The target is the protein PBDC1 homolog from Dikarya, possibly one domain of it: MSLNTFDPNTAENSEDIEKQFAVVAVEQAETYWKLITSIPGSKLRLTKLDDEIYELFMERFPEYKDIERLRKFDEEELKNKVAKERWRQFANYFEKKVEDFNFGTLLRTDANAEYGQFTTCFVVRIQFYAFEIARNRHGLNDWAVGHQ
The binder is a 73-residue minibinder, and this is our first parent sequence: ESRKIKYYKALLWVLKKYFKDEMNDVEEEAEEDEDLDEEEEKKMKKKLKKLKKEEKRLQKVIRKQIKELKAQQ

Backbone model:
Amino acid sequence: MSLNTFDPNTAENSEDIEKQFAVVAVEQAETYWKLITSIPGSKLRLTKLDDEIYELFMERFPEYKDIERLRKFDEEELKNKVAKERWRQFANYFEKKVEDFNFGTLLRTDANAEYGQFTTCFVVRIQFYAFEIARNRHGLNDWAVGHQ
Amino acid sequence: ESRKIKYYKALLWVLKKYFKDEMNDVEEEAEEDEDLDEEEEKKMKKKLKKLKKEEKRLQKVIRKQIKELKAQQ
């Protein structure tokens, strides 16, 4: 799975594109943190396709039916060769269904933590939706309300 | 401002790891080939150099954003 926003062969003003990429990733994380600190995650919808994303996520990645693995995972679980292929197939399913499916996105590796150097990994947006929709549905982010 | 700086610092760290993993993947794909000839080795080195250049440019942009935000505090 690749970040299509960093294709230097198509960018004529690559510094501006790289700035937009970094700004978008940070703004998304800031917006999401503001959202889950204001409203219990269990009451949130993140996309129009949350049900479909959740159902396919649980079907294709049954290891995350284990709530403790859903709550906290090691980044290597997403980055090994087998996992990369599984996630590529998952993302391809949503390519024409979720507009921002491949945007670079910050994902907390531990739902009990805030964003930070050691609690964050870099993923594509559809991976973020999969984990955070599931975390929210299981109440794993509800602790964050009021931690602004 | 303080929280946004925290997010940019986290992004800087995780992207460094992202590019390291991407470069390792390139090297691992080449090692799976039993006989890596000179042309394939040049292609691999070109890919690695491109990834390093891309990482360096992105780190520069992110550090500039952090510096600008700190100047506002």

No experiment stands behind what follows: the structures, and every effect on binding, are computed predictions.

Let's look at the site. The binder lays two helices against the target. Its first helix does most of the work. In the middle, Leu11, Val14, Leu15 and Tyr18 cover an apolar patch built from the target's Phe21, Ala22, Ala25, Leu106 and Phe122. Around that patch the contacts turn charged. The binder's Arg3 and Lys6 pair with the target's Glu114, Lys4 with Glu30, and Lys17 with Glu75. Further along, the binder's Asp21, Glu22, Asp25 and Glu32 face the target's Lys79, Lys84 and Lys81. The second helix adds Lys50 and Glu54 near the target's Pro8 and Phe6, then Arg57, Leu58 and Val61 around Glu18.

From here we change one residue at a time. The parent sequence is always the best design so far, and an edit joins it only if the prediction improves.

Trial 1: p.Gln65Ala

Position 65 is on the binder's second helix, near the edge of the interface. In the parent sequence Gln65 makes only light contact with the target's Lys19 and Val23. The edit trims it to alanine.

The p.Gln65Ala variant shows reduced predicted binding to the target, so the parent sequence stands. Ala65 has no lasting contact with the target. The likely reason is size: a methyl group is too short to replace even a loose contact.

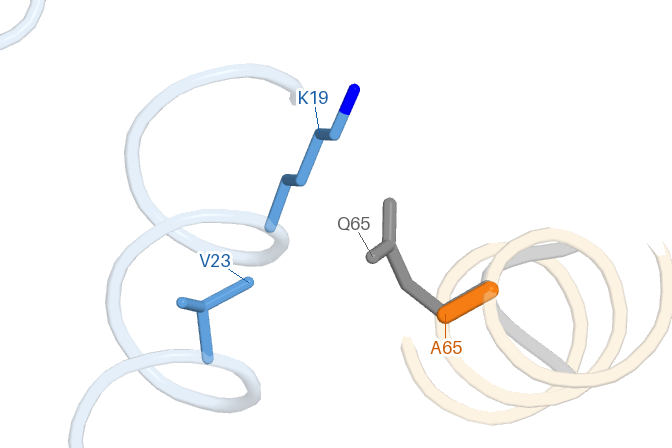
Close-up of p.Gln65Ala beside the target's Lys19 and Val23, with the old side chain in gray, the new one in orange and the target's residues in blue. In every panel, a dashed line is a polar contact in that particular model; the text follows the consensus of the predictions, so the two can differ.

Trial 2: p.Tyr7Thr

Now the first helix. Tyr7 lies against the target's Val26, Glu30 and Tyr115, a mixed surface that is part greasy, part acidic and part aromatic. The edit puts threonine there.

Flag on p.Tyr7Thr: possible affinity loss, by the model's reckoning. The parent sequence is unchanged. The model can't place Thr7 reliably, so we have no new contacts to read. A fair inference is that threonine, small and without a ring, can't cover what tyrosine covers.

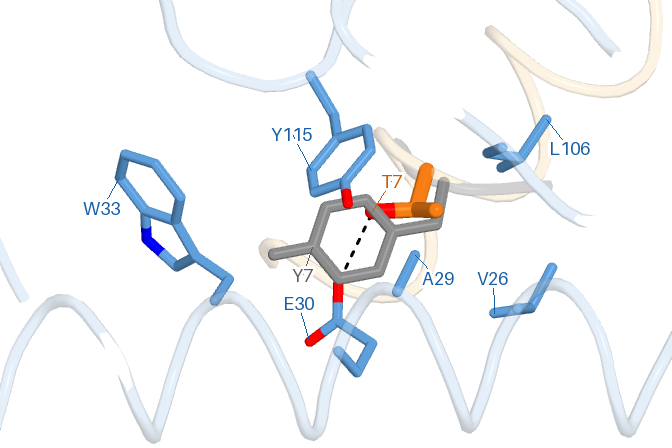
Close-up of p.Tyr7Thr with the target's Val26, Ala29, Glu30, Trp33, Leu106 and Tyr115.

Trial 3: p.Ile62Leu

Ile62, on the second helix, just grazes the target's Ala22. Leucine has the same atoms in a different branching pattern, so this is a change of shape alone.

Consider p.Ile62Leu, which is predicted to worsen binding. We keep the parent sequence. Leu62 actually sits more firmly on Ala22, but two neighbors give ground: the binder's Leu11 loses the target's Ala25, and Leu58 loses Phe21. Perhaps the new shape disturbs the packing around it, costing more than the local contact returns.

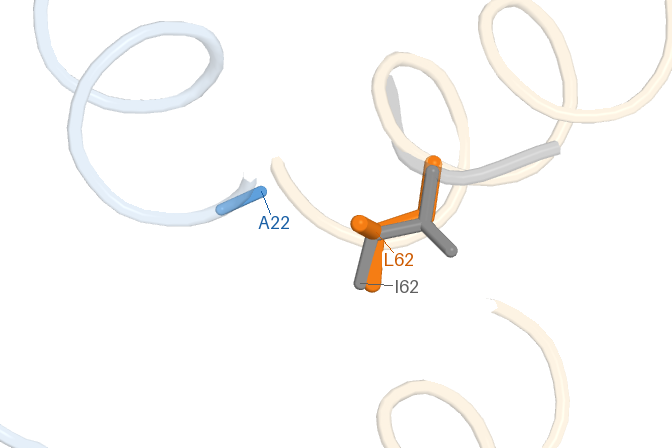
Close-up of p.Ile62Leu against the target's Ala22.

Trial 4: p.Lys50Trp

At the start of the second helix, Lys50 rests on the target's Pro8, in a loop that also holds Phe6. It has no charged partner there. The edit swaps it for tryptophan.

The p.Lys50Trp variant shows improved predicted binding to the target, and it joins the parent sequence. Trp50 now packs on the target's Phe6. Elsewhere, the binder's Tyr7 picks up Ala29 and a hydrogen bond to Glu114, while Arg57 loses its hydrogen bond to Ser14. The likely reason is that a broad aromatic side chain suits an apolar, aromatic loop better than a lysine with nothing to pair with.

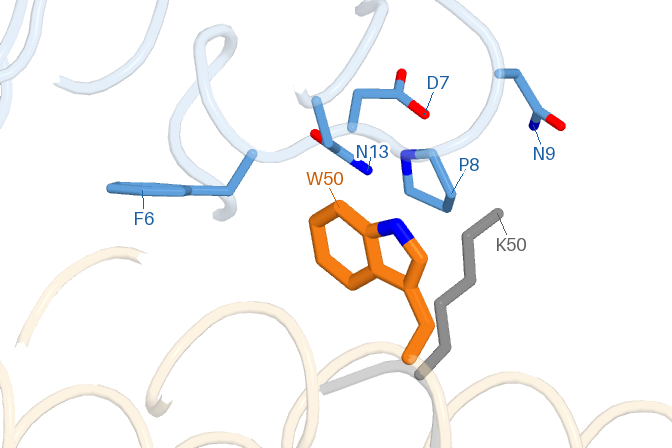
Close-up of p.Lys50Trp at the target's Phe6, Asp7, Pro8, Asn9 and Asn13.

Trial 5: p.Asp21Asn

Asp21 sits towards the far end of the first helix. It forms a salt bridge with the target's Lys79, but it is also close to Glu75, which carries the same negative charge. Asparagine is nearly the same size and has no charge.

Flag on p.Asp21Asn: possible affinity gain, again as a prediction. The edit is carried forward. Asn21 still packs on the target's Lys79 and now hydrogen-bonds to Lys84. Nearby, the binder's Lys17 regains a salt bridge with Glu75. Easing the repulsion from Glu75 probably outweighs the lost salt bridge.

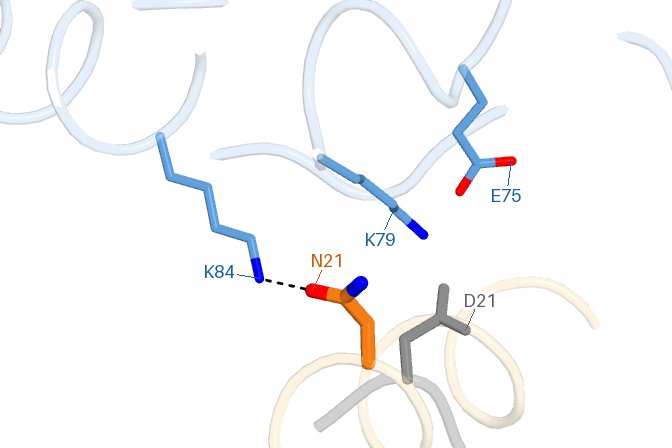
Close-up of p.Asp21Asn with the target's Glu75, Lys79 and Lys84.

Trial 6: p.Arg3Ala

Near the start of the first helix, Arg3 does two jobs. It packs on the target's Trp33 and forms a salt bridge with Glu114. The edit cuts it back to alanine.

Consider p.Arg3Ala, which is expected to worsen binding. The parent sequence stays put. Ala3 keeps no steady contact with the target, and the binder's Tyr7 also lets go of Glu114. The simplest inference is that alanine has neither the charge nor the reach to do either of arginine's jobs.

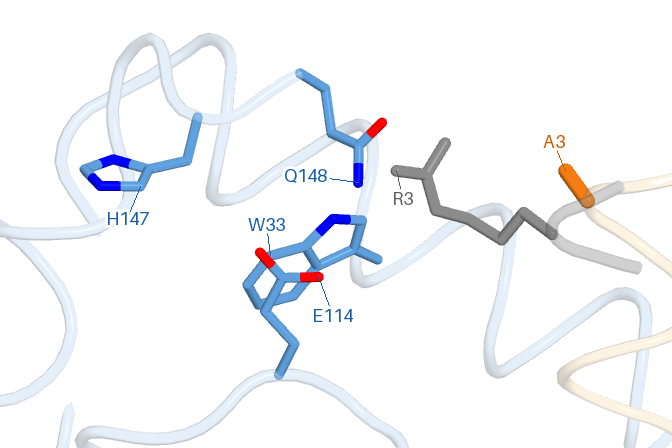
Close-up of p.Arg3Ala near the target's Trp33, Glu114, His147 and Gln148.

Trial 7: p.Tyr7Arg

Back to position 7, where the contacts are now richer. In the current parent sequence Tyr7 touches the target's Ala29, Glu30, Glu114 and Tyr115, and hydrogen-bonds to Glu114. With two acids nearby, arginine looks plausible on paper.

The p.Tyr7Arg variant shows strongly reduced predicted binding to the target, and it is set aside. Arg7 does form salt bridges with both Glu30 and Glu114. But the binder's Lys4 loses its own salt bridge with Glu30, and Arg3 comes off Trp33. It seems the added positive charge competes with its neighbors for the same acids.

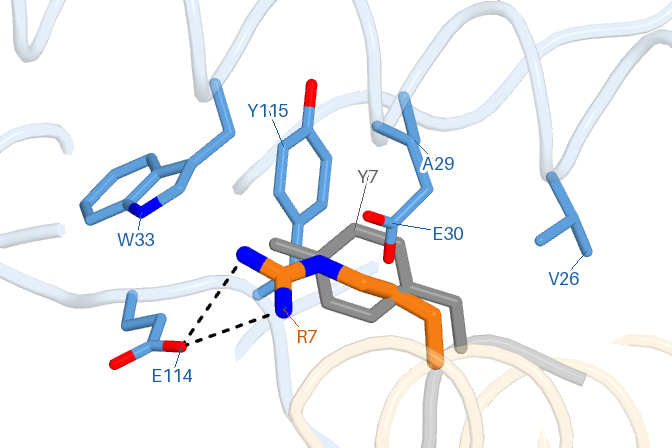
Close-up of p.Tyr7Arg with the target's Val26, Ala29, Glu30, Trp33, Glu114 and Tyr115.

Trial 8: p.Leu15Glu

Leu15 is in the apolar middle of the first helix, packed on the target's Phe122. The edit places a glutamate, and so a negative charge, at that spot.

Flag on p.Leu15Glu: possible affinity loss, and the model predicts a large one. The parent sequence is unchanged. Glu15 has no dependable placement in the model. The reason is probably plain polarity: a charged group gains nothing from a phenylalanine and pays to leave water.

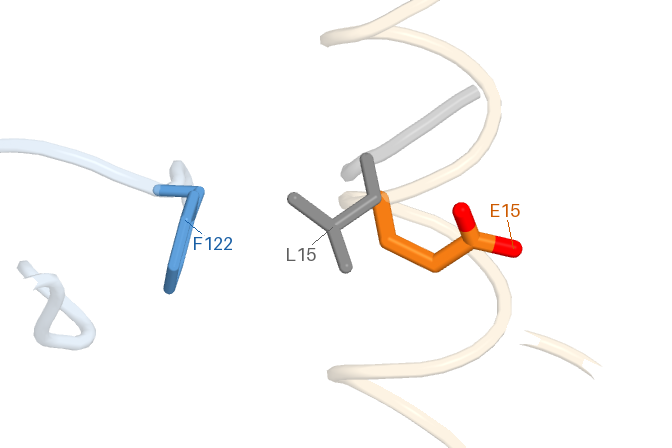
Close-up of p.Leu15Glu facing the target's Phe122.

Trial 9: p.Tyr7Ile

Position 7 again, with the same tyrosine contacts: the target's Ala29, Glu30, Glu114 and Tyr115, plus the hydrogen bond to Glu114. Isoleucine is greasy, but it has no ring and no polar group.

Consider p.Tyr7Ile, which is predicted to worsen binding by a wide margin. It is not kept. Ile7 packs on the target's Val26, Ala29 and Glu30, but Glu114 and Tyr115 drop off its list. The binder's Asn21 also loses Lys79 and Lys84. Isoleucine probably satisfies the apolar part of this surface and leaves the polar and aromatic parts unmet.

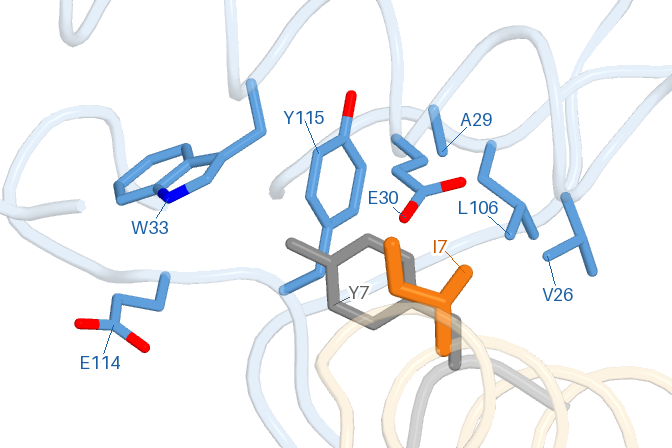
Close-up of p.Tyr7Ile with the target's Val26, Ala29, Glu30, Trp33, Leu106, Glu114 and Tyr115.

Trial 10: p.Gln65Arg

We return to Gln65 on the second helix, still only brushing the target's Lys19 and Val23. This time the edit brings in a long, positively charged side chain.

The p.Gln65Arg variant shows reduced predicted binding to the target, and the parent sequence holds. Arg65 settles on nothing. Away from the edit, the binder's Leu11 loses Leu106 and Asp25 no longer packs on Lys84. Like charge is the likely problem, since the nearest target side chain is itself a lysine.

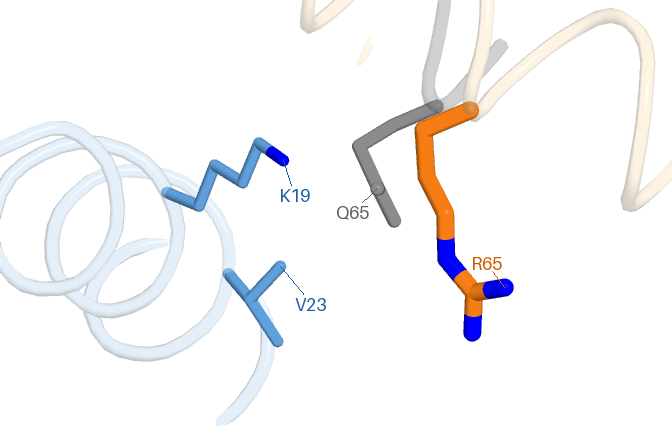
Close-up of p.Gln65Arg near the target's Lys19 and Val23.

Trial 11: p.Tyr18Val

Tyr18 is one helical turn on from Leu15 and packs on the same target residue, Phe122. Valine keeps the apolar character and gives up the ring and much of the size.

Flag on p.Tyr18Val: possible affinity loss, predicted to be large. The edit is dropped. Val18 still touches Phe122, and Leu3 as well, so the local contacts alone don't explain the result. The binder's Tyr7 does lose Glu114, some distance away. One inference is that valine is too small to fill the space the ring occupied.

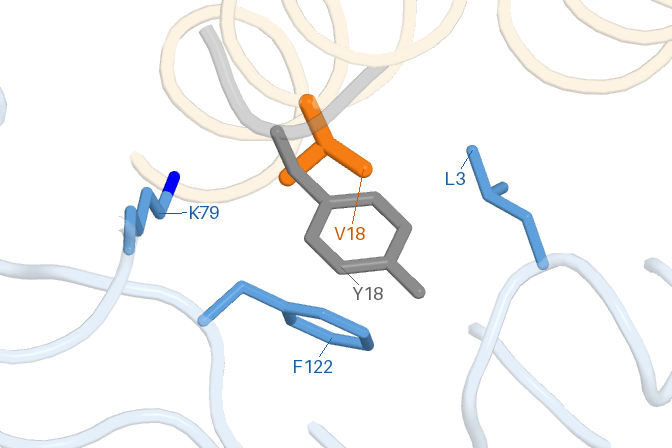
Close-up of p.Tyr18Val with the target's Leu3, Lys79 and Phe122.

Trial 12: p.Tyr7Thr

We have met this edit before, but the parent sequence has since gained Trp50 and Asn21. Tyr7 now has more to lose: Ala29, Glu30, Glu114 and Tyr115 on the target, and the hydrogen bond to Glu114.

Consider p.Tyr7Thr, which in this background is predicted to worsen binding greatly. The parent sequence remains. Once more the model finds no reliable position for Thr7. The earlier inference still fits: threonine is too small, and it lacks the ring.

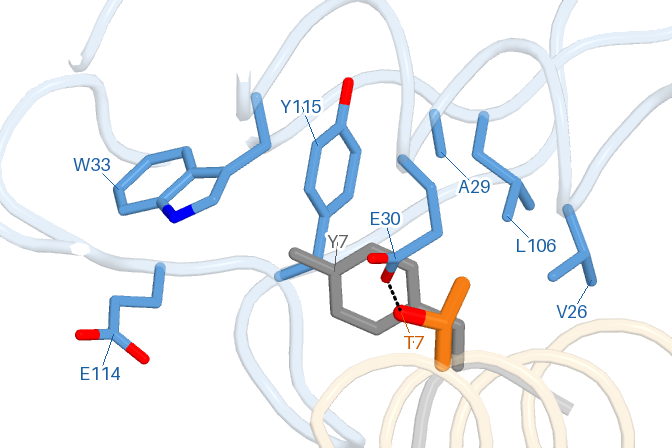
Close-up of p.Tyr7Thr in the updated parent sequence, with the target's Val26, Ala29, Glu30, Trp33, Leu106, Glu114 and Tyr115.

Trial 13: p.Gln65Trp

Gln65 still makes its faint contact with the target's Lys19 and Val23. The edit installs the largest side chain available.

The p.Gln65Trp variant shows much reduced predicted binding to the target, so it goes no further. Yet Trp65 packs on the target's Lys19, Ala22 and Val23, more than glutamine ever touches. Meanwhile the binder's Leu11 loses Leu106 and Asn21 stops packing on Lys79. The contacts don't fully explain so large a drop. Sheer bulk, pushing the helices slightly out of place, is a reasonable guess.

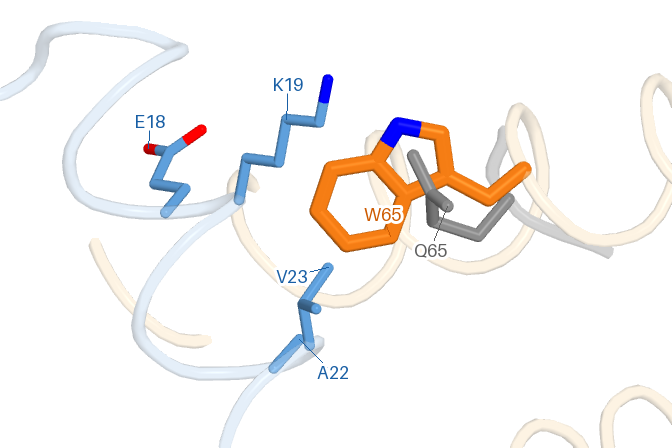
Close-up of p.Gln65Trp with the target's Glu18, Lys19, Ala22 and Val23.

Trial 14: p.Arg3Leu

Arg3 still packs on the target's Trp33 and pairs with Glu114. Leucine offers an apolar side chain of moderate size and no charge.

Flag on p.Arg3Leu: possible affinity loss, a large one according to the model. The parent sequence keeps its arginine. Leu3 only skims the target's Glu30 and Trp33, and the binder's Tyr7 again loses Glu114. The missing positive charge is the likely reason, as leucine can't answer Glu114.

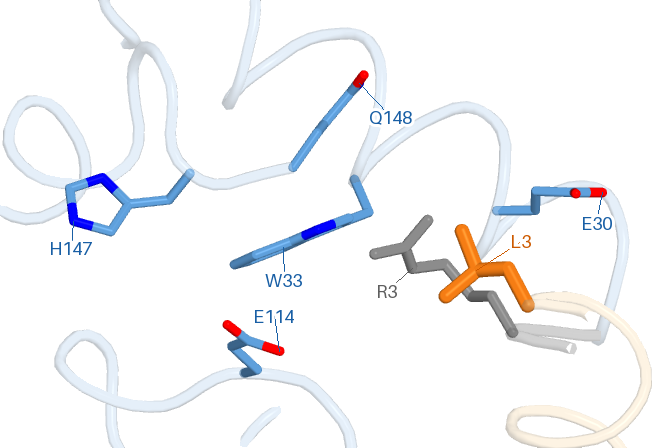
Close-up of p.Arg3Leu near the target's Glu30, Trp33, Glu114, His147 and Gln148.

Trial 15: p.Gln65Met

Here is position 65 once more, with Gln65 loosely against the target's Lys19 and Val23. Methionine is close to glutamine in length, but it is apolar and flexible.

Consider p.Gln65Met, which is predicted to improve binding. It enters the parent sequence. Met65 packs on the target's Lys19, probably against the greasy stretch of that lysine's chain. Around it, the binder's Leu11 gains Ala25, Glu54 gains Glu18, and Val61 gains Glu15. An uncharged, apolar side chain of middling size seems to suit this edge.

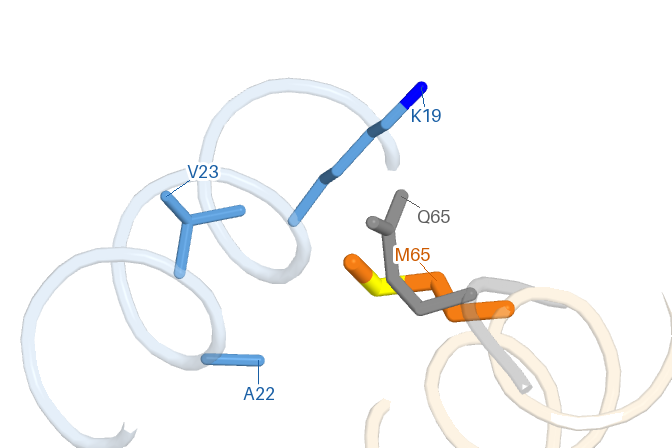
Close-up of p.Gln65Met with the target's Lys19, Ala22 and Val23.

Trial 16: p.Tyr7Glu

In the new parent sequence Tyr7 touches the target's Val26, Ala29, Glu30, Glu114 and Tyr115, and keeps its hydrogen bond to Glu114. The edit sets a glutamate among them.

The p.Tyr7Glu variant shows heavily reduced predicted binding to the target, and the tyrosine stays. Glu7 has no placement we can trust. The inference is simple: a negative charge is unwelcome beside the target's Glu30 and Glu114.

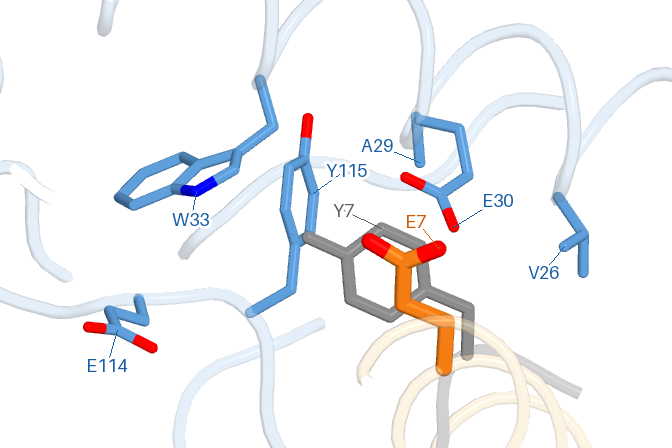
Close-up of p.Tyr7Glu with the target's Val26, Ala29, Glu30, Trp33, Glu114 and Tyr115.

Trial 17: p.Tyr7Trp

Tyr7 has the same contacts as a moment ago. Tryptophan is the closest thing to a fair swap so far, being aromatic and larger.

Flag on p.Tyr7Trp: possible affinity loss, and again the predicted effect is large. The parent sequence doesn't move. Trp7 packs on Val26, Ala29, Glu30, Trp33 and Tyr115, nearly the full set, but its contacts with Glu114 are gone, hydrogen bond included. The binder's Leu15 also slips off Phe21. It looks as though a ring isn't enough here without tyrosine's size and its polar link to Glu114.

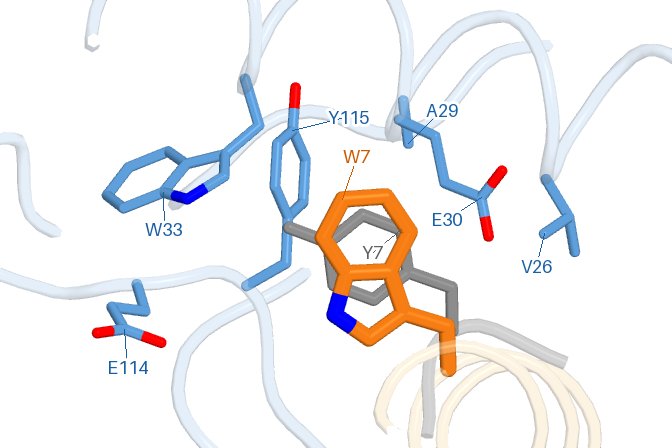
Close-up of p.Tyr7Trp with the target's Val26, Ala29, Glu30, Trp33, Glu114 and Tyr115.

Trial 18: p.Lys4Arg

Next door, Lys4 packs on the target's Glu30 and forms a salt bridge with it. Arginine carries the same positive charge on a different head group.

Consider p.Lys4Arg, which is predicted to leave binding about where it was. With no gain to carry forward, the parent sequence keeps Lys4. Arg4 makes the same packing contact and the same salt bridge. Charge is probably what counts here, and either residue supplies it.

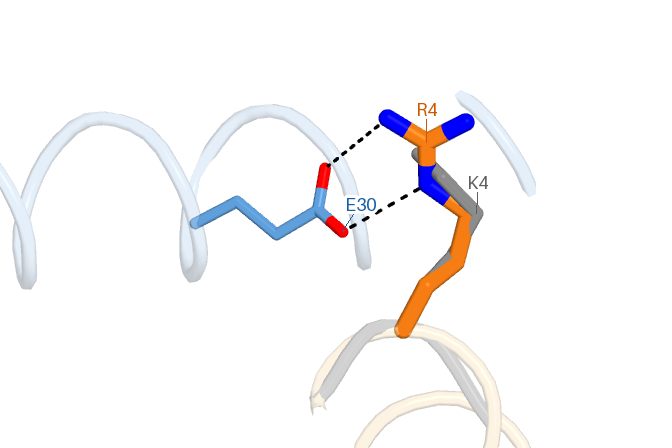
Close-up of p.Lys4Arg with the target's Glu30.

Trial 19: p.Tyr7Asn

Tyr7 still holds the target's Val26, Ala29, Glu30, Glu114 and Tyr115. Asparagine is polar and can hydrogen-bond, but it is short and has no ring.

The p.Tyr7Asn variant shows greatly reduced predicted binding to the target, and it is not adopted. Asn7 is left with Val26 alone. The backbone of the binder's Lys4 gains a hydrogen bond to Glu30, which evidently doesn't compensate. Asparagine is probably too short to hold this surface.

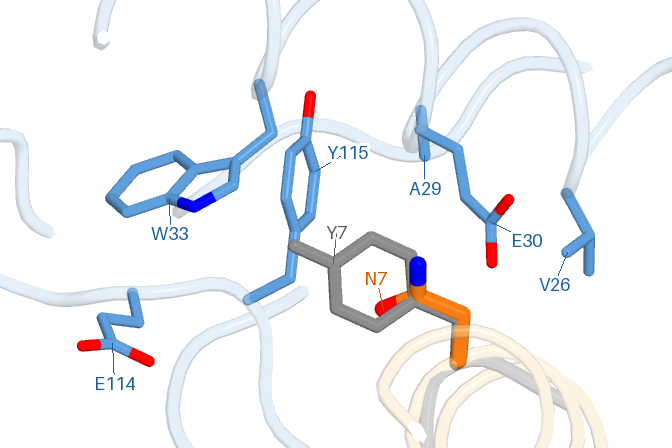
Close-up of p.Tyr7Asn with the target's Val26, Ala29, Glu30, Trp33, Glu114 and Tyr115.

Where we end up

The best design is the parent sequence with three edits, p.Lys50Trp, p.Asp21Asn and p.Gln65Met, and its predicted binding is far better than that of the starting design: ESRKIKYYKALLWVLKKYFKNEMNDVEEEAEEDEDLDEEEEKKMKKKLKWLKKEEKRLQKVIRKMIKELKAQQ

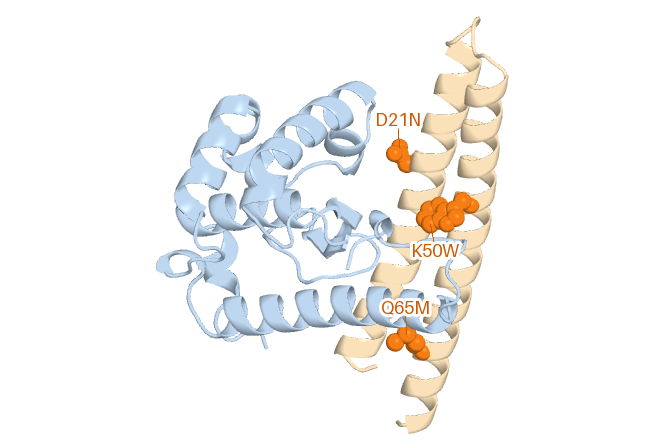
The whole final complex, with the target in pale blue, the binder in pale orange, and the side chains that differ from the start as orange spheres.

What this target wants from a binder

The predictions favor a first helix with an apolar middle and charged ends. In the middle, keep Leu15 and Tyr18 against the target's Phe122. A charge at 15 and a smaller side chain at 18 are both predicted to cost a lot.

Position 7 is the most demanding. It favors tyrosine, which combines a ring with a hydrogen bond to the target's Glu114. Threonine, arginine, isoleucine, glutamate, tryptophan and asparagine all score as losses, so neither charge, grease nor a ring alone is enough.

Beside it, position 3 favors arginine, for Trp33 and Glu114 together. Position 4 wants a positive charge for Glu30, and lysine or arginine will do. At position 21, near both Glu75 and the target's lysines, neutral asparagine is preferred to aspartate.

On the second helix, position 50 favors tryptophan over lysine beside Phe6 and Pro8. Position 65 favors methionine. Alanine, arginine and tryptophan all fare worse there, which points to a middling, uncharged, apolar side chain. Position 62 prefers isoleucine to leucine, though the reason is less certain.

What to avoid, then, is negative charge near Glu30, Glu75 and Glu114, added positive charge by Lys19, and any trimming of the large side chains at 3, 7 and 18. And don't judge an edit by its own contacts alone: several side chains here gain contacts or hold on to them, and are still predicted to bind less well.